Side-chain choices for a minibinder against a Roadblock/LC7 domain

An arginine projects from a helix of the target, a Roadblock/LC7 domain-containing protein from Myxococcota, placing a positive charge beside a nonpolar patch and an exposed strand edge. We follow variants of an 89-residue minibinder at this site. Every structure and binding outcome here comes from computation, and none from experiment.

Target sequence: MRTHERRRLRATTATQALRFQLAACCKDGAIDAMVVADEDGMPLASSGDTYACDEVAARMVLVGTRIKEFAGTLLGQGVQWNVQMAKVEIEGTELLVCAVGGTAEQRTRQIARGASGALRILAA

Starting binder: PSEEEIRRMLRRAVRLFNSVVEEVRRTVRFMGDEVLDLWAFLGLSGKLYIVLKAKLKDSSEPFKVVAERVELDDDVEEIVEELIEKLRQ

Modelled complex:
């Protein structure tokens, strides 16, 4: 297997591992959804409500151009989501870790856990 | 801010946002353009950021996105005017 294809296969496996990590975060924190996205708002891994993950990731990129953390409420299209976001840097690439629902305390905890997981999984 | 103060800010933000949405949709439709999406972010500091995504009939671009940071006591008509001005730039 060529080096490029091996890295692509490893990235796919890492994405699955991150998805399982996010699922554990959602379960343990009673979080409705969590997503790790790139700077363009494209989800790399998510757990929970897929619609919420896609919508939050796409819209949080606007906030992420200005600040490294956000906590507050996203309003739109008949929805009111309690959201939190933190940026993490992994080998020169910035990612957004977002959490939807739950309590503010749990969103903070599970974002930190998810960020640590992303660093461990994606840097390895 | 206290939990009650946060809830009060959220209620004000929702009312303001809904009023802005209604007026933006009316204005953009009257201009012959199309609102694709409207959303807002309310931070814990009480800052509200309203975002408009629209398709302009006279543009070859698929859409344009503009945003306005507002205070919760700002006038709806002024907010809408600023958003529309940015959209037409």

The binder's first strand pairs with the target's strand edge: A40, L42 and the loop residue L44 form backbone hydrogen bonds with target L75, T73 and A71, respectively. Binder W39 and F41 lie across the target's helix and strand, while D37 forms a salt bridge with the arginine, R59. From the binder's first helix, L10, V14 and F17 rest against the target around T73, L75 and G76. Each mutant is compared with the baseline, the best design up to that point.

1. W39D scores far below the baseline. The tryptophan lies against target R59 and L74, whereas aspartate forms a salt bridge with R59 and no longer reaches L74. Binder Y49 gains contact with target F70. The new charge pair is apparently a poor exchange for a broad aromatic surface, and W39 stays.

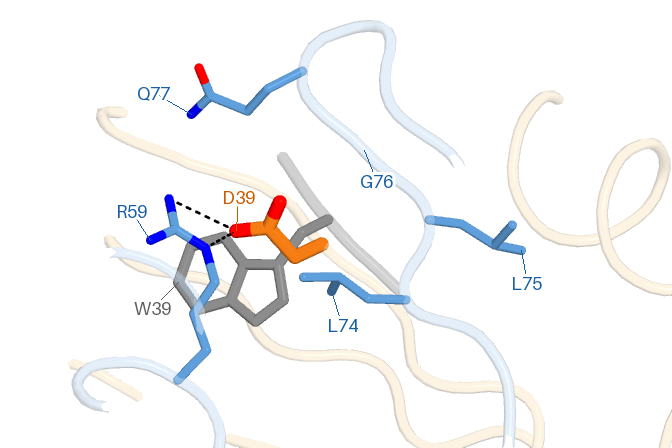
W39D near target R59, L74, L75, G76 and Q77, with the old side chain in gray, the new one in orange and target residues in blue. Throughout, dashed lines are the polar contacts of just the one model drawn; the text goes by what most predictions agree on, which may be fewer bonds.

2. F30E is predicted to be tolerated, scoring about level with the baseline. Neither side chain makes lasting contact with the target from this part of the binder's first helix, which probably explains the indifference. The baseline is unchanged.

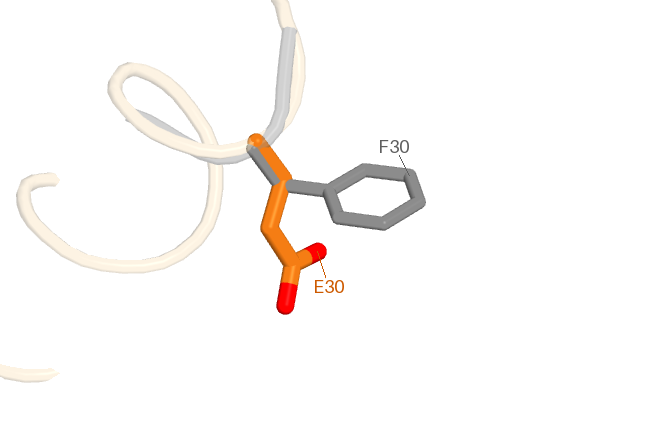
F30E, with the old binder overlaid on the new pose and no target residue near enough to draw.

3. With A13I, predicted binding is weaker. Both residues only graze target L75 from the first helix. Elsewhere, binder V21 and R25 reach target Q77 and binder L44 meets G72, while binder L10 loses target T73. These mixed shifts do not clearly explain the decline. Alanine is kept.

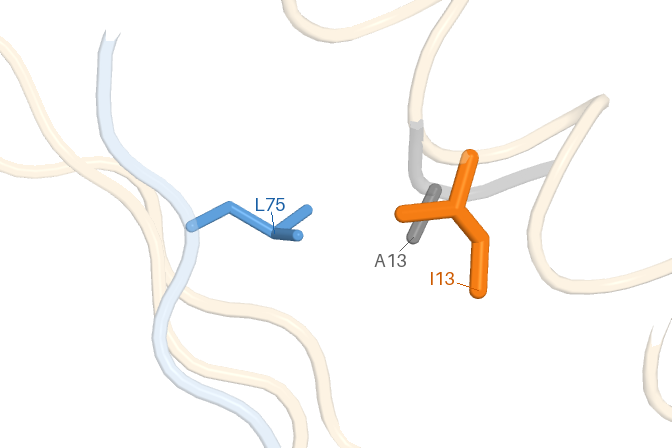
A13I beside target L75.

4. L83F leaves predicted binding about the same. This position in the binder's second helix has no persistent target contact with either side chain, so the ring seems to have nothing to add. It is not carried forward.

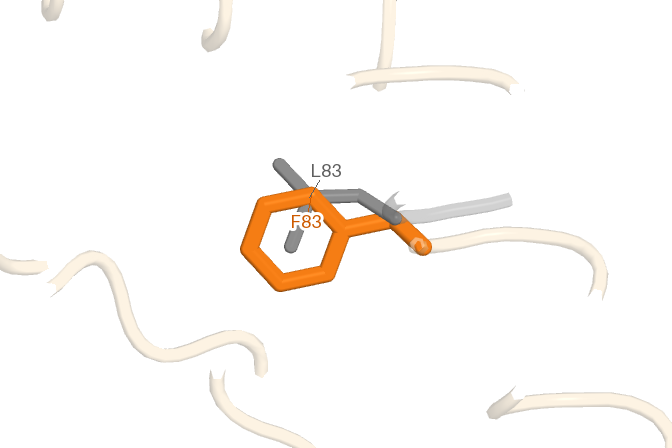
L83F, with no target residue close enough to show.

5. D37Q underperforms in silico. Glutamine merely brushes target R59, where aspartate makes a salt bridge, and binder F41, on the same strand, loses contact with target R59 and M60. Compare mutant 1: an acid facing R59 appears useful at position 37, where it displaces no aromatic ring. D37 remains.

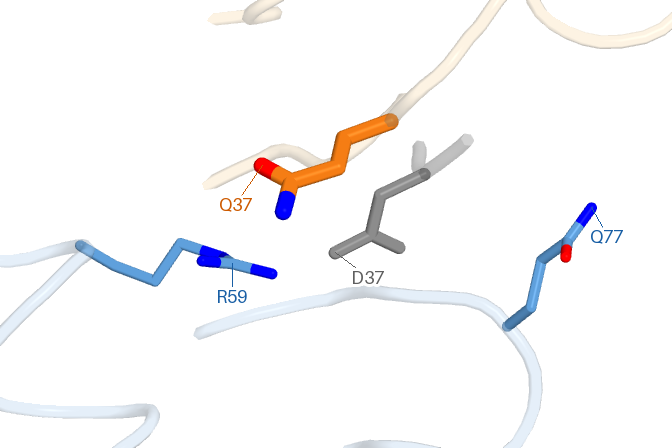
D37Q with target R59 and Q77.

6. L10Q is expected to give a stronger binder. Leucine, on the first helix, rests against target T73 and Q80, while glutamine hydrogen-bonds to T73 and N82. Binder R25 also gains a hydrogen bond to target Q77, and binder L42 settles against T73. An amide plausibly suits these polar neighbours better than a hydrocarbon does. Q10 enters the baseline.

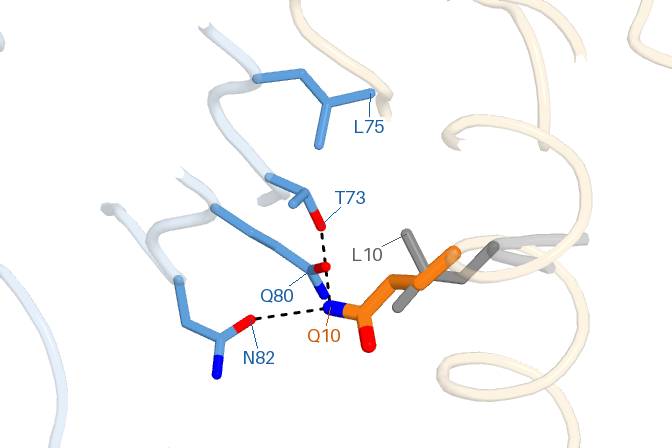
L10Q among target T73, L75, Q80 and N82.

7. Y49L/R69L outperforms the baseline in silico. Neither original residue, on the binder's second and third strands respectively, holds a contact with the target. L49 now lightly touches target L62, and L69 has no regular partner. Leucines may suit the nearby nonpolar helix surface, but such sparse contacts explain little, and neither substitution can be credited alone. Both are carried forward.

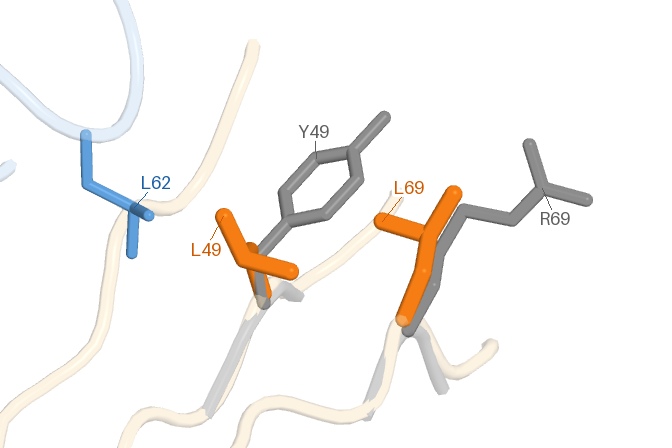
Y49L/R69L with target L62.

8. L38I scores on a par with the baseline. Although it sits between binder D37 and W39, leucine only skims target G76 and Q77, and isoleucine skims just G76. Side chains alternate sides along a strand, so this one probably points away from the surface its neighbours engage. L38 stays.

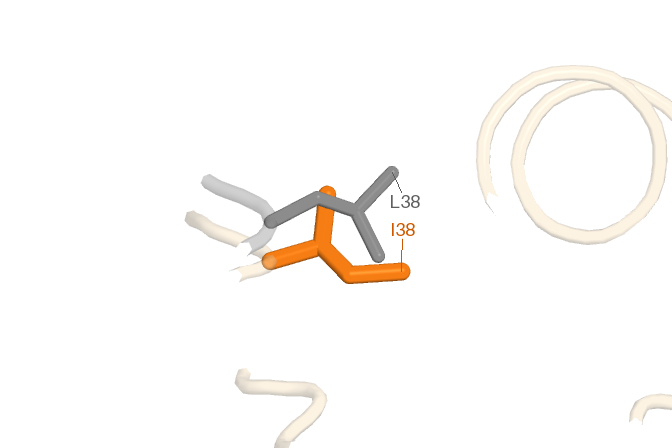
L38I, with no target residue within drawing distance.

9. L42A/L44E is predicted to be severely damaging. Alanine preserves the backbone hydrogen bond with target T73 but loses leucine's packing there. In the following loop, glutamate hardly reaches target A71, which L44 leans against. Strand pairing seems to need nonpolar support, although either substitution could account for most of the loss. Both leucines remain.

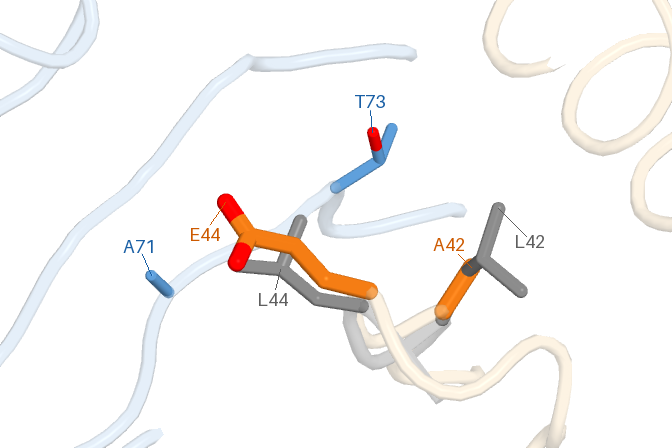
L42A/L44E opposite target A71 and T73.

10. R26K makes no appreciable difference to predicted binding. It conserves a positive charge on the binder's first helix, and neither residue consistently meets the target. The baseline retains arginine.

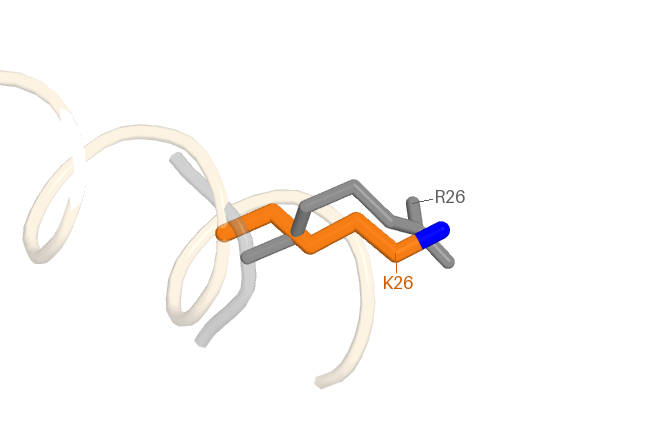
R26K, with no target residue near enough to appear.

11. Predicted binding is much weaker with F41K. From the first strand, phenylalanine contacts target R59, M60, V63, F70 and L74, of which lysine keeps only V63 and F70. Binder W39 gains target V63, but binder V51 loses L62. A flexible, charged chain is probably a poor filling for this largely hydrophobic pocket, and it is not kept.

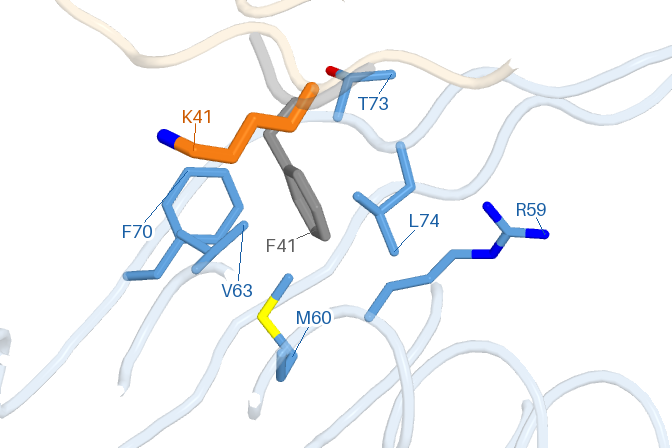
F41K amid target R59, M60, V63, F70, T73 and L74.

12. F41E also scores far below the baseline. Glutamate forms a salt bridge with target R66, yet its packing shrinks to V63 and F70. Target L62 gains contact with binder W39 and loses it with V51. Since both charges fare badly, the likely common cause is loss of the large nonpolar ring. F41 stays.

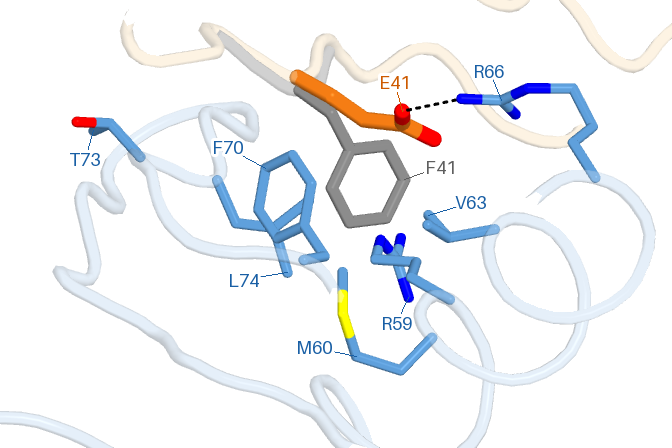
F41E with target R59, M60, V63, R66, F70, T73 and L74.

13. A67D is predicted to be advantageous. Alanine on the binder's third strand makes no sustained target contact, whereas aspartate lies against target R66 and forms a salt bridge with it. Binder W39 gains target L62 and V63, binder F41 trades R59 and F70 for I67, and binder L42 loses its packing against T73. Unlike mutant 12, this one engages R66 with the phenylalanine still in place, which may explain the benefit. D67 joins the baseline.

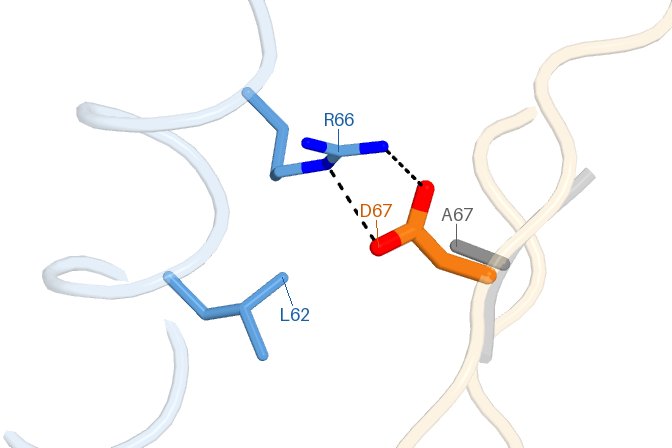
A67D beside target L62 and R66.

14. F41S/L44H is expected to be a weaker binder. In the current baseline, F41 contacts target M60, V63, I67, A71, G72, L74 and V83, while serine meets only F70. Histidine keeps the contact with target A71 and adds a backbone hydrogen bond to it. Binder S45 loses its hydrogen bonds to target E69, and binder D37 is no longer close to the like-charged E55. Losing the ring probably hurts, but whether histidine cushions that loss cannot be separated here. Neither substitution is kept.

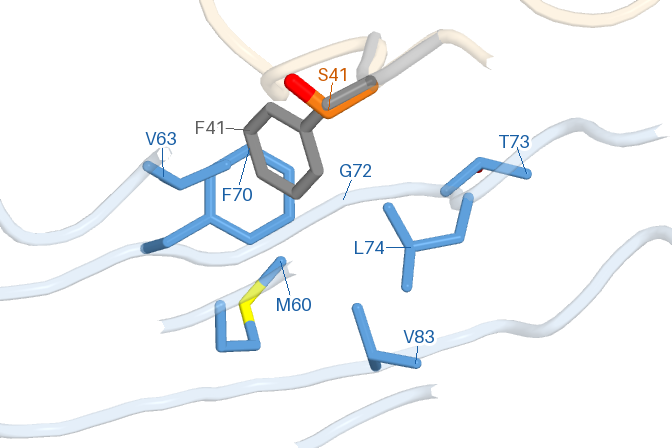
F41S with target M60, V63, F70, G72, T73, L74 and V83.

15. F41N underperforms by a wide margin in silico. Asparagine contacts only target V63 and F70. Binder W39 loses target V63, and binder S45 loses its backbone hydrogen bond to E69. A hydrogen bond from binder R25 to target Q77 and the separation of binder D37 from target E55 do not compensate. Even without a charge, a small polar residue appears unable to replace the ring, so F41 remains.

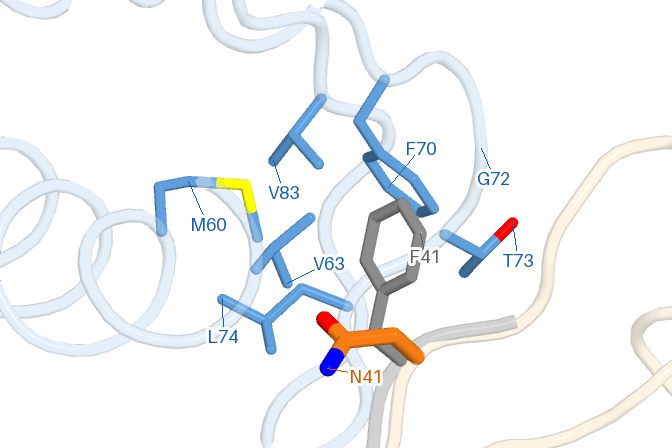
F41N among target M60, V63, F70, G72, T73, L74 and V83.

16. V14I/D67A scores below the baseline. On the first helix, isoleucine contacts target L75 just as valine does. Alanine gives up the packing and salt bridge with target R66, and binder W39 loses L62 and V63. Meanwhile binder F41 regains target R59 and F70, R25 bonds to target Q77, and D37 moves clear of target E55. Mutant 13 points to the loss of D67 as the likely cause, while the effect of V14I alone is unknown. The baseline stands.

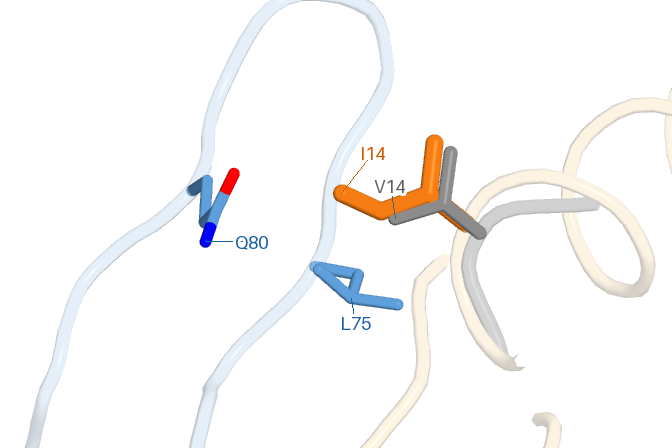
V14I near target L75 and Q80.

The best design overall is mutant 13, which carries L10Q/Y49L/A67D/R69L. Its predicted binding is far stronger than that of the starting binder, and its interface is modelled with confidence.

Final binder: PSEEEIRRMQRRAVRLFNSVVEEVRRTVRFMGDEVLDLWAFLGLSGKLLIVLKAKLKDSSEPFKVVDELVELDDDVEEIVEELIEKLRQ

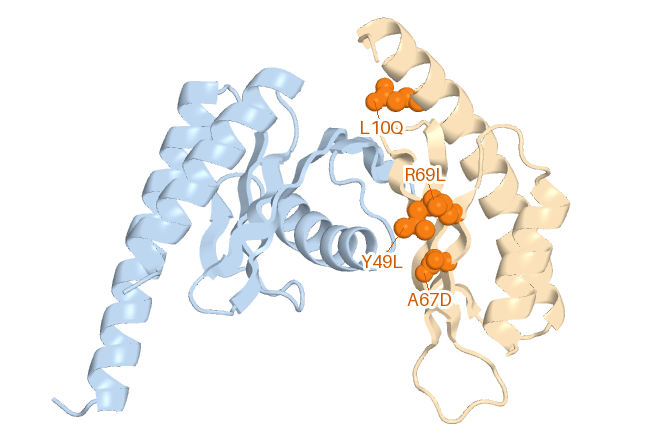
The final complex, with the target in pale blue, the binder in pale orange and side chains that differ from the start as orange spheres.

For this target, the predictions favor a binder strand paired with target T73 and L75 and carrying large aromatic side chains. Binder F41 fills the pocket around target M60, V63 and L74, and W39 covers target R59, L62, V63 and L74. Leucines at binder positions 42 and 44 are favored as a pair. So are those at 49 and 69, which in the final model reach target V63, R66 and I67. Binder V14 and F17 add nonpolar cover for target L75.

Around that core, the predictions favor aspartates at binder positions 37 and 67, facing target R59 and R66, and a glutamine at 10 to hydrogen-bond with target T73 and N82. They argue against enlarging binder A13 to isoleucine, removing either acid, or exchanging W39 or F41 for a polar or charged residue, even one that gains a salt bridge.